Researcher: A methionine lies among charged side chains on a helix of our target, a zinc-ribbon domain-containing protein from Anaeromicrobium.

The target sequence is: MDFLERFIDSIGRGTHTLSVKTDEVIELTEMKMNIRGIEEEIEEHKLYIGEIVYKYYTEEKAHMPTSEIKRRCMEIRRLERKLNMMKERMVRKRGFGYCKNCGEIIKKKQNYCPRCGNRALKY

The starting 90-residue minibinder is: MDRKLRRELYKIAKILRKELKKFKGEEKEEAKILILKIQFGAVDDYDPDSAEKVAEEALEVFEKLSKSEEAIKALKKEVEKFKKYKKKLQ

Computed backbone of the complex, before any changes:
């Protein structure tokens, strides 16, 4: 059963408390969307770099565009810093943690990462 | 769903969130539901047809609620971009 369907049904029964929870869910899902967007942008840069390197080693007279690769690597580093800051903000504001080993989001009730088993770090 | 389709949902949600502050009372709560539907469509990775339905619902309701012609125009543009990208992928 979809979490969204259950949540919307609970709102239809209507209390002020549910309205406040709606704002919290909107903010959380916004943060998740922004994080995913940055992750996708990083992946696109990495895929492009991989395509360039593949062409260099498989095509005759291919040129390695070293300056473009360097620019994309620097952009990836910038995006990774932004991503880490956004993940930390989400943890601080919502009381969630994330697993430093695998990146899984860890809820307040969890002392261990459900994905990899490492001890949860809470902020 | 495809990354381009998901990006259009992000843009649609952003428009709705900017306009949310202008609504009050029951209209604001209705607008929040639209925002949730769009954001969950992107986060839970809905199939393209389901995501389109949610985007069309958002536009339909938002046209009735919003007094901003600029916001309605922007929302229509992003919904049409979603439909165009979806059609190209099929």
């Amino acid at each position: 059963m979809d979490f969204l369907e259950r949540f919307i049904d609970s709102i239809g029964r209507g209390t002020h408390t549910l309205s406040v929870k709606t704002d919290e869910v909107i903010e959380l899902t916004e943060m998740k969307m922004n994080i995913r967007g940055i992750e996708e942008e990083i992946e696109e840069h990495k895929l492009y770099i991989g395509e360039i390197v593949y062409k260099y080693y498989t095509e005759e007279k291919a040129h390695m565009p070293t300056s473009e690769i360097k620019r994309r690597c620097m952009e990836i580093r910038r995006l990774e810093r932004k991503l880490n800051m956004m993940k930390e903000r989400m943890v601080r504001k919502r009381g969630f943690g994330y697993c430093k080993n695998c990146g899984e989001i860890i809820k307040k009730k969890q002392n261990y990462c459900p994905r990899c088993g490492n001890r949860a770090l809470k902020y | 769903m495809d990354r381009k389709l998901r990006r259009e949902l992000y843009k649609i949600a952003k428009i709705l969130r900017k306009e949310l502050k202008k609504f009050k009372g029951e209209e604001k709560e209705e607008a929040k539901i639209l925002i949730l539907k769009i954001q969950f469509g992107a986060v839970d990775d809905y199939d393209p047809d389901s995501a389109e339905k949610v985007a069309e619902e958002a536009l339909e309701v938002f046209e009735k609620l919003s007094k901003s012609e600029e916001a309605i125009k922007a929302l229509k543009k992003e919904v049409e971009k979603f439909k165009k990208y979806k059609k190209k992928l099929q």

Modeller: That is target M33, on a mostly helical site facing the binder's first two helices. Every structure and binding change here is computed, not measured. Each step mutates the parent sequence, meaning the best binder so far.

Researcher: Do Q39H and V43L, in helix 2, make this a weaker binder?

Modeller: No, a stronger one is predicted, and it becomes the parent sequence. H39 keeps the glutamine's hydrogen bond to target T29, though not the one to I26's backbone. L43 touches target K32, as valine did, and also reaches T29 and M33. Fuller packing may help, but neither mutation can take sole credit.

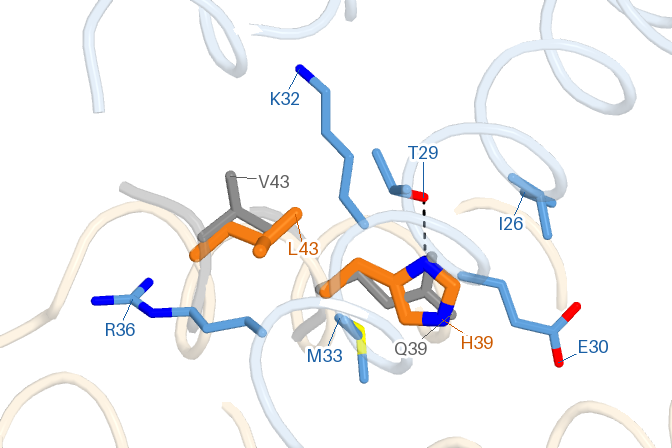
Q39H and V43L near target T29, K32 and M33, with old side chains gray, new ones orange and target residues blue. Throughout, dashed lines are the polar contacts of just the one model drawn; the discussion ignores those that don't recur across predictions.

Researcher: Any binding penalty from R17L with K37A?

Modeller: Yes, a large predicted penalty, with no reliable binding mode. In helix 1, R17 lay against target I26 and formed a salt bridge with E30, which leucine cannot do. Binder K37 only grazed target L4, so the arginine seems the likelier loss.

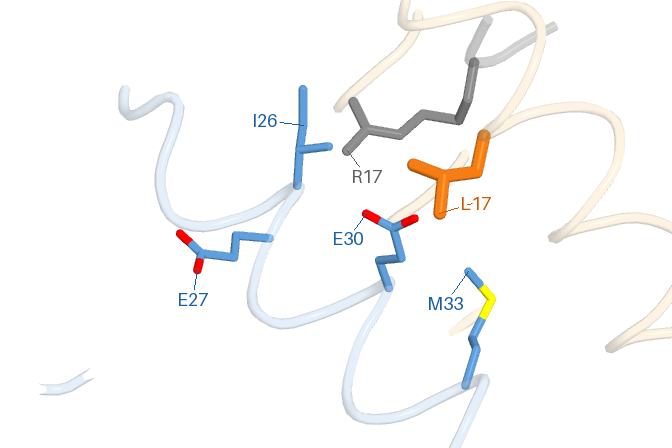
R17L beside target I26 and E30.

Researcher: Characterise the effect of D44N on binding.

Modeller: Neutral: predicted binding is about the same, and the parent sequence stays. Neither side chain, late in helix 2, holds a lasting target contact.

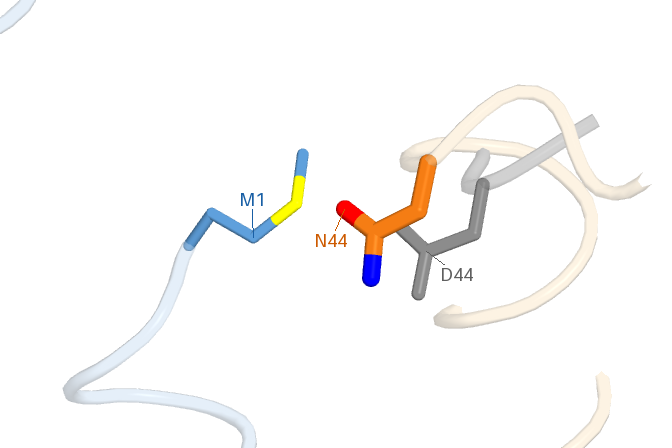
D44N near target M1.

Researcher: Would the K21P, K53R and V61I variant bind weaker than the parent sequence, or stronger?

Modeller: Probably neither; the predictions are roughly equal, so these are dropped. Position 21 in helix 1 and the other two in helix 3 have no consistent target contact, before or after.

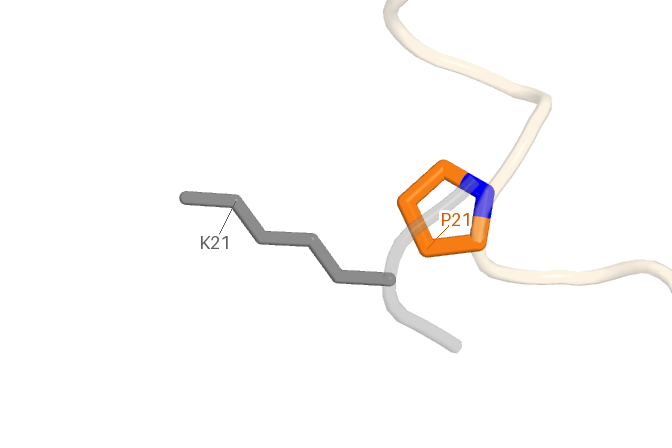
K21P, with no target residue close enough to draw.

Researcher: Tighter or looser binding after L36A and D45G?

Modeller: Looser, in the model, and the binder shifts. L36, in helix 2, nestled against hydrophobic target F7, V25 and I26, whereas alanine only brushes that patch. Glycine in the following loop removes D45's salt bridge to target R36. Either loss could matter.

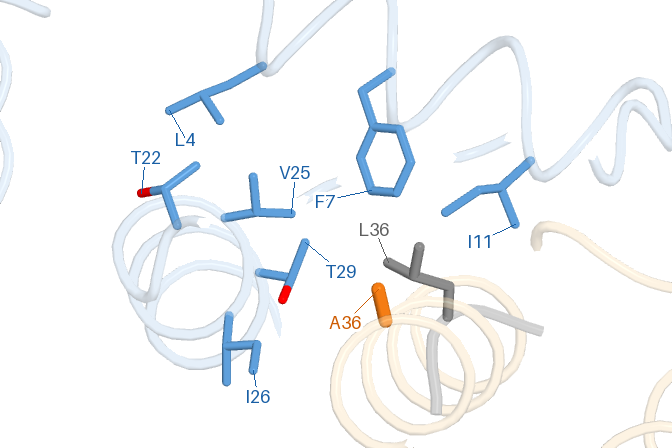
L36A among target F7, V25 and I26.

Researcher: Do E29L and D44F weaken binding?

Modeller: Yes, it is predicted to be far weaker, and no dependable complex emerges. E29, in helix 2, hydrogen-bonded to target S19, which leucine's side chain cannot do. Binder D44 had no regular partner, so its contacts say nothing about the phenylalanine's part.

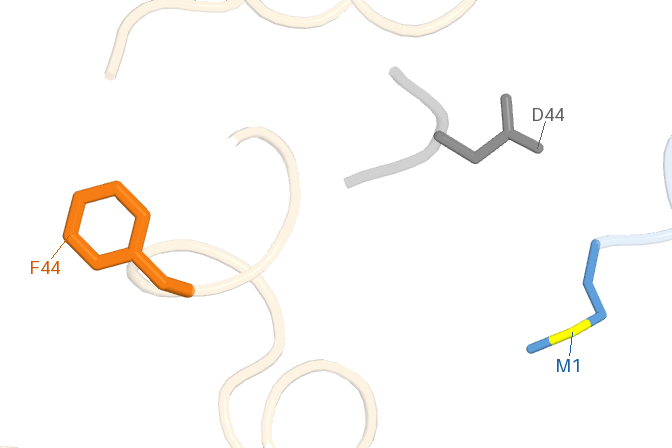
D44F near target M1, with the variant laid onto the earlier design's pose.

Researcher: Is there a penalty from R6M, K32R and D44Y?

Modeller: Yes, a heavy predicted one, leaving the binder's placement uncertain. R6, in helix 1, paired with target E40. Binder K32, in helix 2, rested on target T22 and I26, hydrogen-bonded to S19 and paired with D23. Arginine keeps that charge but changes its shape, and position 44 again gains a ring. The causes cannot be separated.

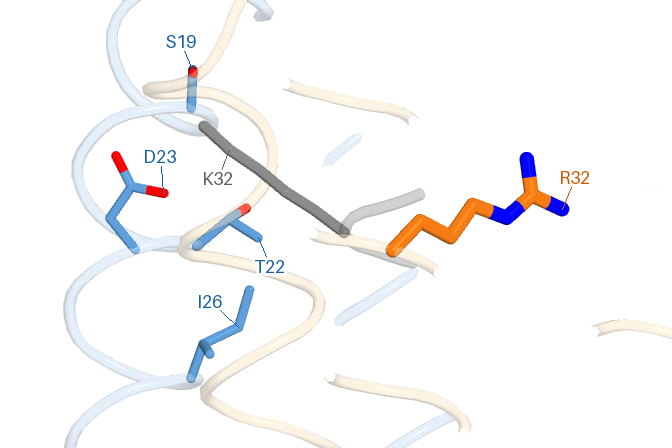
K32R near target S19, T22, D23 and I26, with the variant laid onto the earlier design's pose.

Researcher: How would you characterise R3Q, Y10F and H39M?

Modeller: Neutral: modelled binding is essentially unaltered, and they are not kept. In helix 1, Q3 retains target E40 and hydrogen-bonds to E43, while F10 stays on M33 and trades G37 for R36. Binder M39 still covers target T29, E30 and M33 but loses I26 and the T29 hydrogen bond. Gains and losses may cancel.

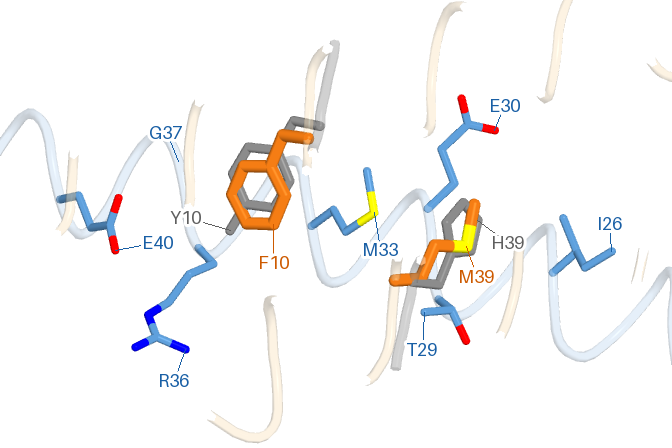
H39M and Y10F near target T29, E30, M33 and R36.

Researcher: Would R3Y, R6W and R17N make binding weaker or stronger?

Modeller: Weaker, most likely, with a shifted pose in the model. The new rings gather on target M33 and R36, and N17 hydrogen-bonds to target T22 and D23. But the salt bridges from binder positions 6 and 17 go, as do those from R7 to target E44 and binder K32 to target D23. The new contacts apparently fail to compensate.

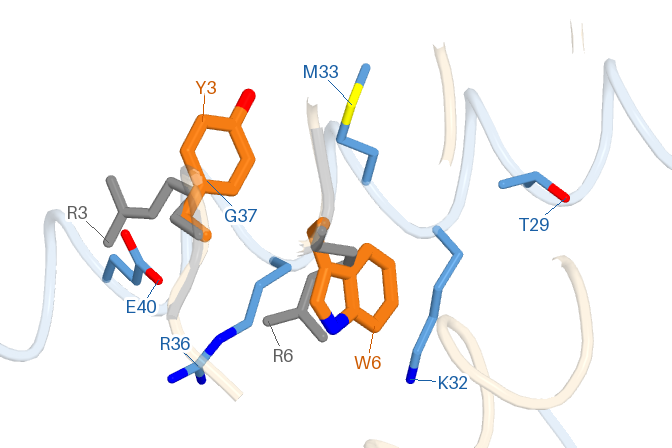
R3Y and R6W near target M33, R36 and E40, with the old binder laid onto the new pose.

Researcher: Tighter or looser after Y10H, F40A and D44N?

Modeller: Tighter, by prediction, and this becomes the parent sequence. H10 keeps target M33, gives up G37, reaches N34 and hydrogen-bonds to E30. In helix 2, A40 touches target I8 where the phenylalanine touched L4. N44 now meets target M1 and hydrogen-bonds to E5's backbone. D44N was neutral alone, so the gain seems to need at least one companion mutation.

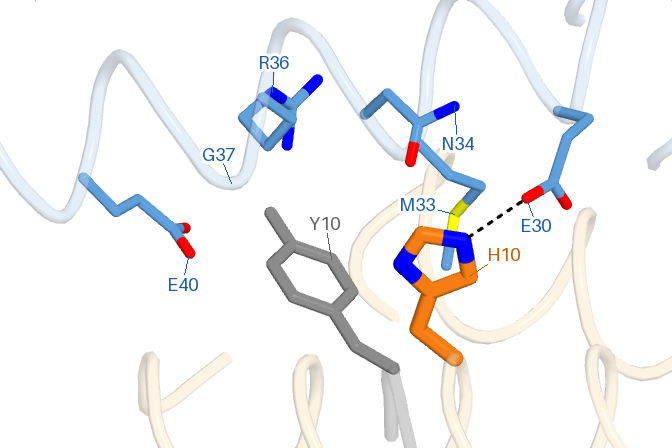
Y10H near target E30, M33 and N34.

Researcher: Do H39R and N44G give a weaker binder?

Modeller: Yes, a much weaker one is predicted, with no trustworthy pose. H39 hydrogen-bonded to target T29 and E30 beside M33, where a long arginine may not fit. Glycine removes the side chain that met target M1 and may loosen helix 2.

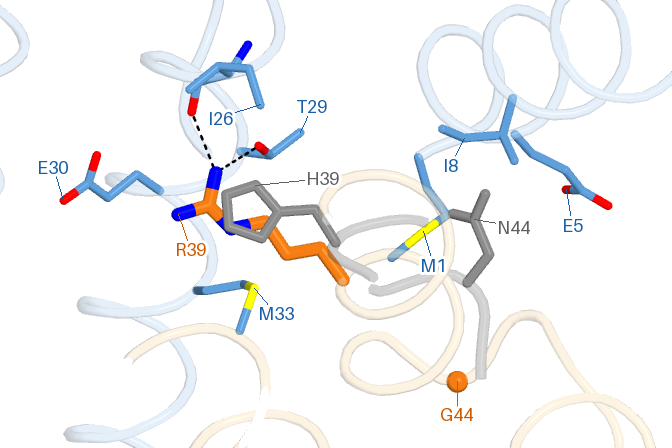
H39R and N44G near target T29, E30, M33, M1 and E5.

Researcher: Any penalty from R17A and L36F?

Modeller: Yes, a severe predicted penalty, and the model finds no convincing arrangement. Alanine is probably too short to replace R17 against target I26 and E30. Phenylalanine may crowd the space that L36 filled among target I11, V25 and I26.

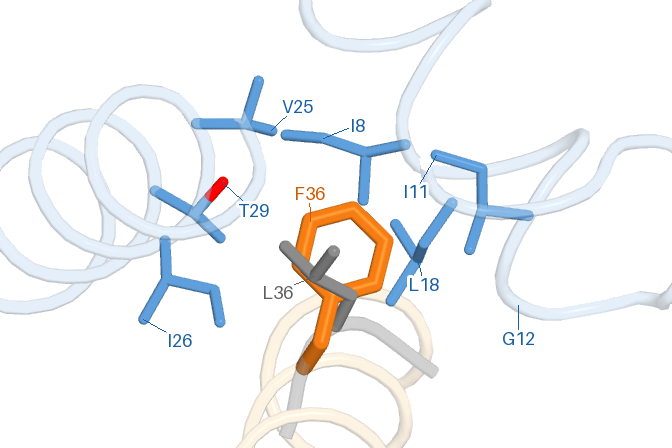
L36F among target I11, V25 and I26.

Researcher: Characterise the effect of R6F.

Modeller: Favourable: predicted binding improves, so the parent sequence takes it. Arginine paired with target E40 but sat near the like charge of target R36. Phenylalanine touches both and adds M33. Relieving repulsion and covering the methionine plausibly outweigh the lost salt bridge. Nearby, binder H10 switches its hydrogen bond from target E30 to N34.

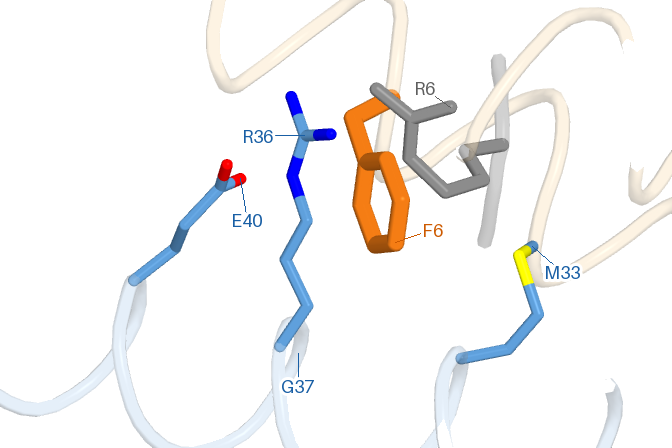
R6F beside target M33, R36 and E40.

Researcher: Would the H10F and N44D variant bind weaker or stronger?

Modeller: Weaker, the prediction says. F10 still touches target M33 and N34 but lacks the hydrogen bond to N34. Aspartate loses N44's hydrogen bonds to target E5 and M1's backbone, and places a negative charge near acidic D2 and E5. Either mutation could be responsible.

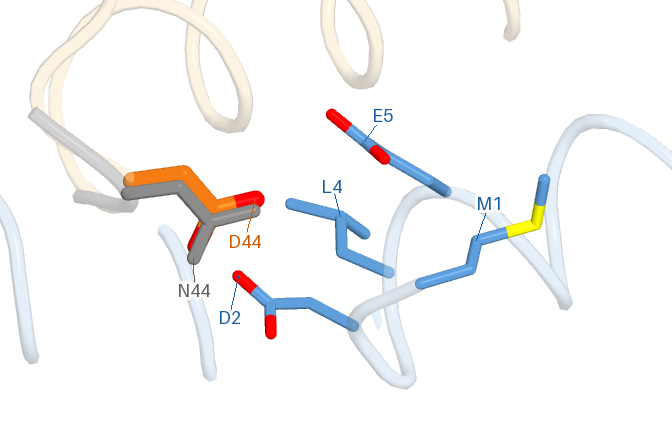
N44D near target M1, D2 and E5.

Researcher: Tighter or looser with Y46R?

Modeller: Looser, as modelled. Y46, in the loop after helix 2, lay against target E5 and hydrogen-bonded to it. Arginine offers a salt bridge instead, while binder F6 loses target E40. The ring's fit seems worth more than an exposed charge pair.

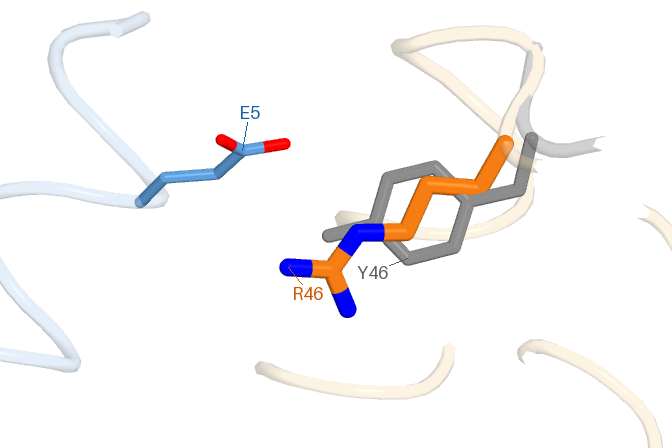
Y46R beside target E5.

Researcher: Do H39L and A40S weaken the binder's hold?

Modeller: Yes, greatly, according to the prediction. L39 keeps target T29, E30 and M33 but loses the T29 hydrogen bond. S40 leaves target L4 and hydrogen-bonds to I8's backbone. Binder R17's salt bridge and H10's hydrogen bond to target N34 also go. M39 was tolerated earlier without bonding to T29, so that loss is probably not the whole explanation.

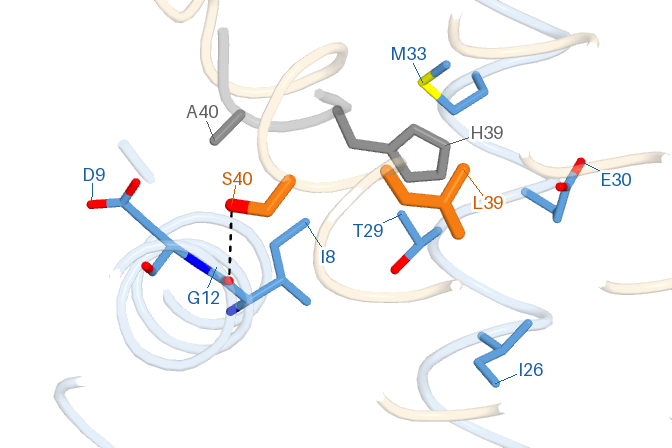
H39L and A40S near target I8, T29, E30 and M33.

Researcher: Any penalty from H10L and K32H?

Modeller: Yes, a large one is predicted, and the binder repositions. L10 leaves target M33 and N34 for T29. H32 contacts target L18, S19 and T22, hydrogen-bonding to the last, but lacks lysine's salt bridge to D23. Binder R7 also loses target E44. The mutations may remove anchors on both helices.

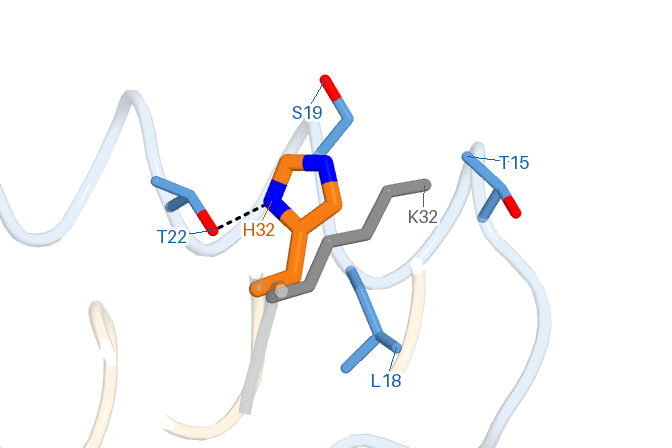
K32H near target L18, S19 and T22, with the old binder laid onto the new pose.

Researcher: What is the effect of F6L with L43M?

Modeller: Unfavourable: predicted binding suffers greatly. Of the ring's target partners, L6 keeps only E40, losing M33 and R36. Binder M43 retains target T29 and K32 but swaps M33 for L4. Both withdraw from the target methionine, a plausible cause, and binder H10 loses target N34 too.

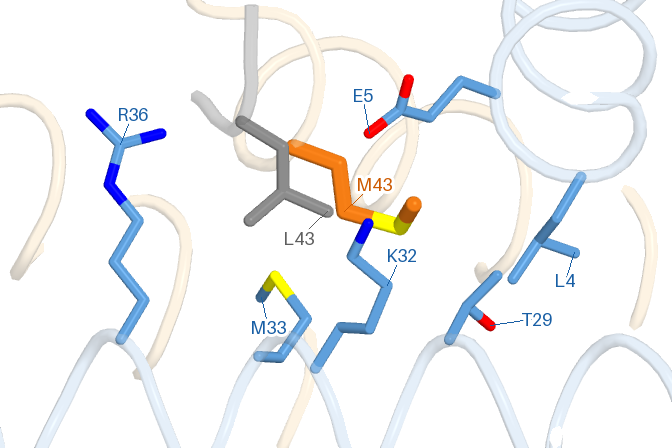
L43M near target L4, T29, K32 and M33.

Researcher: Would H10F alone bind weaker than the parent sequence, or stronger?

Modeller: Weaker, most likely, by the model. Phenylalanine preserves contact with target M33 and N34 but cannot hydrogen-bond to N34, suggesting that histidine's polarity matters here. This mutation could account for the earlier decline with N44D, leaving the aspartate's share uncertain.

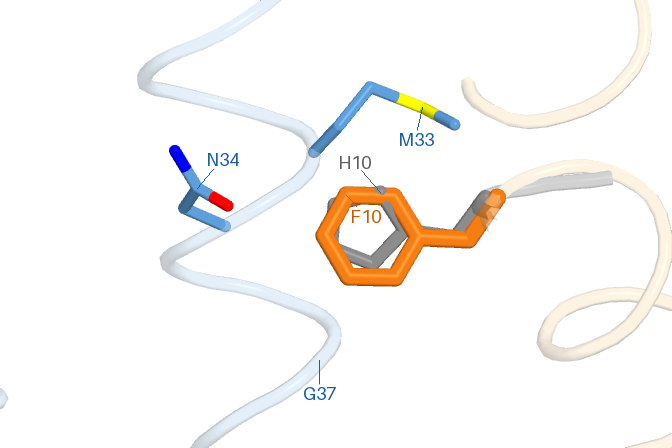
H10F beside target M33 and N34.

Researcher: Which design comes out best overall?

Modeller: The one carrying R6F, Y10H, Q39H, F40A, V43L and D44N. It is predicted to bind far better than the start, with a confidently modelled interface.

Its sequence is: MDRKLFRELHKIAKILRKELKKFKGEEKEEAKILILKIHAGALNDYDPDSAEKVAEEALEVFEKLSKSEEAIKALKKEVEKFKKYKKKLQ

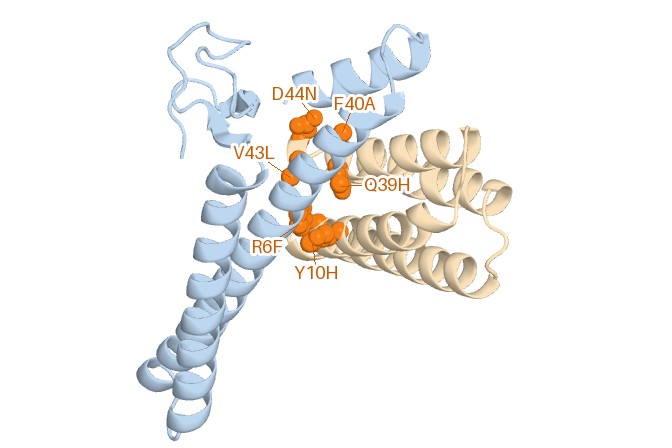
The final complex, with the target pale blue, the binder pale orange and side chains that differ from the start as orange spheres.

Researcher: What does this target want from a binder?

Modeller: The predictions favour surrounding target M33 with binder F6, H10, H39 and L43. Single mutations support phenylalanine over arginine at 6, beside target R36, and a hydrogen-bonding ring at 10, beside target N34. They also support tyrosine over arginine at 46, against target E5.

The other preferences are less certain because mutations came together. The models favour leucine at 36 for the hydrophobic patch around target V25 and I26, a small alanine at 40, and a neutral amide at 44 near the target's acidic N-terminus. They also favour keeping the salt bridges from binder R7, R17, K32 and D45 to target E44, E30, D23 and R36, respectively.

Going by these predictions, avoid uncovering target M33, resizing binder L36, replacing R17 or K32, and putting arginine or leucine at 39 or an aromatic ring or glycine at 44.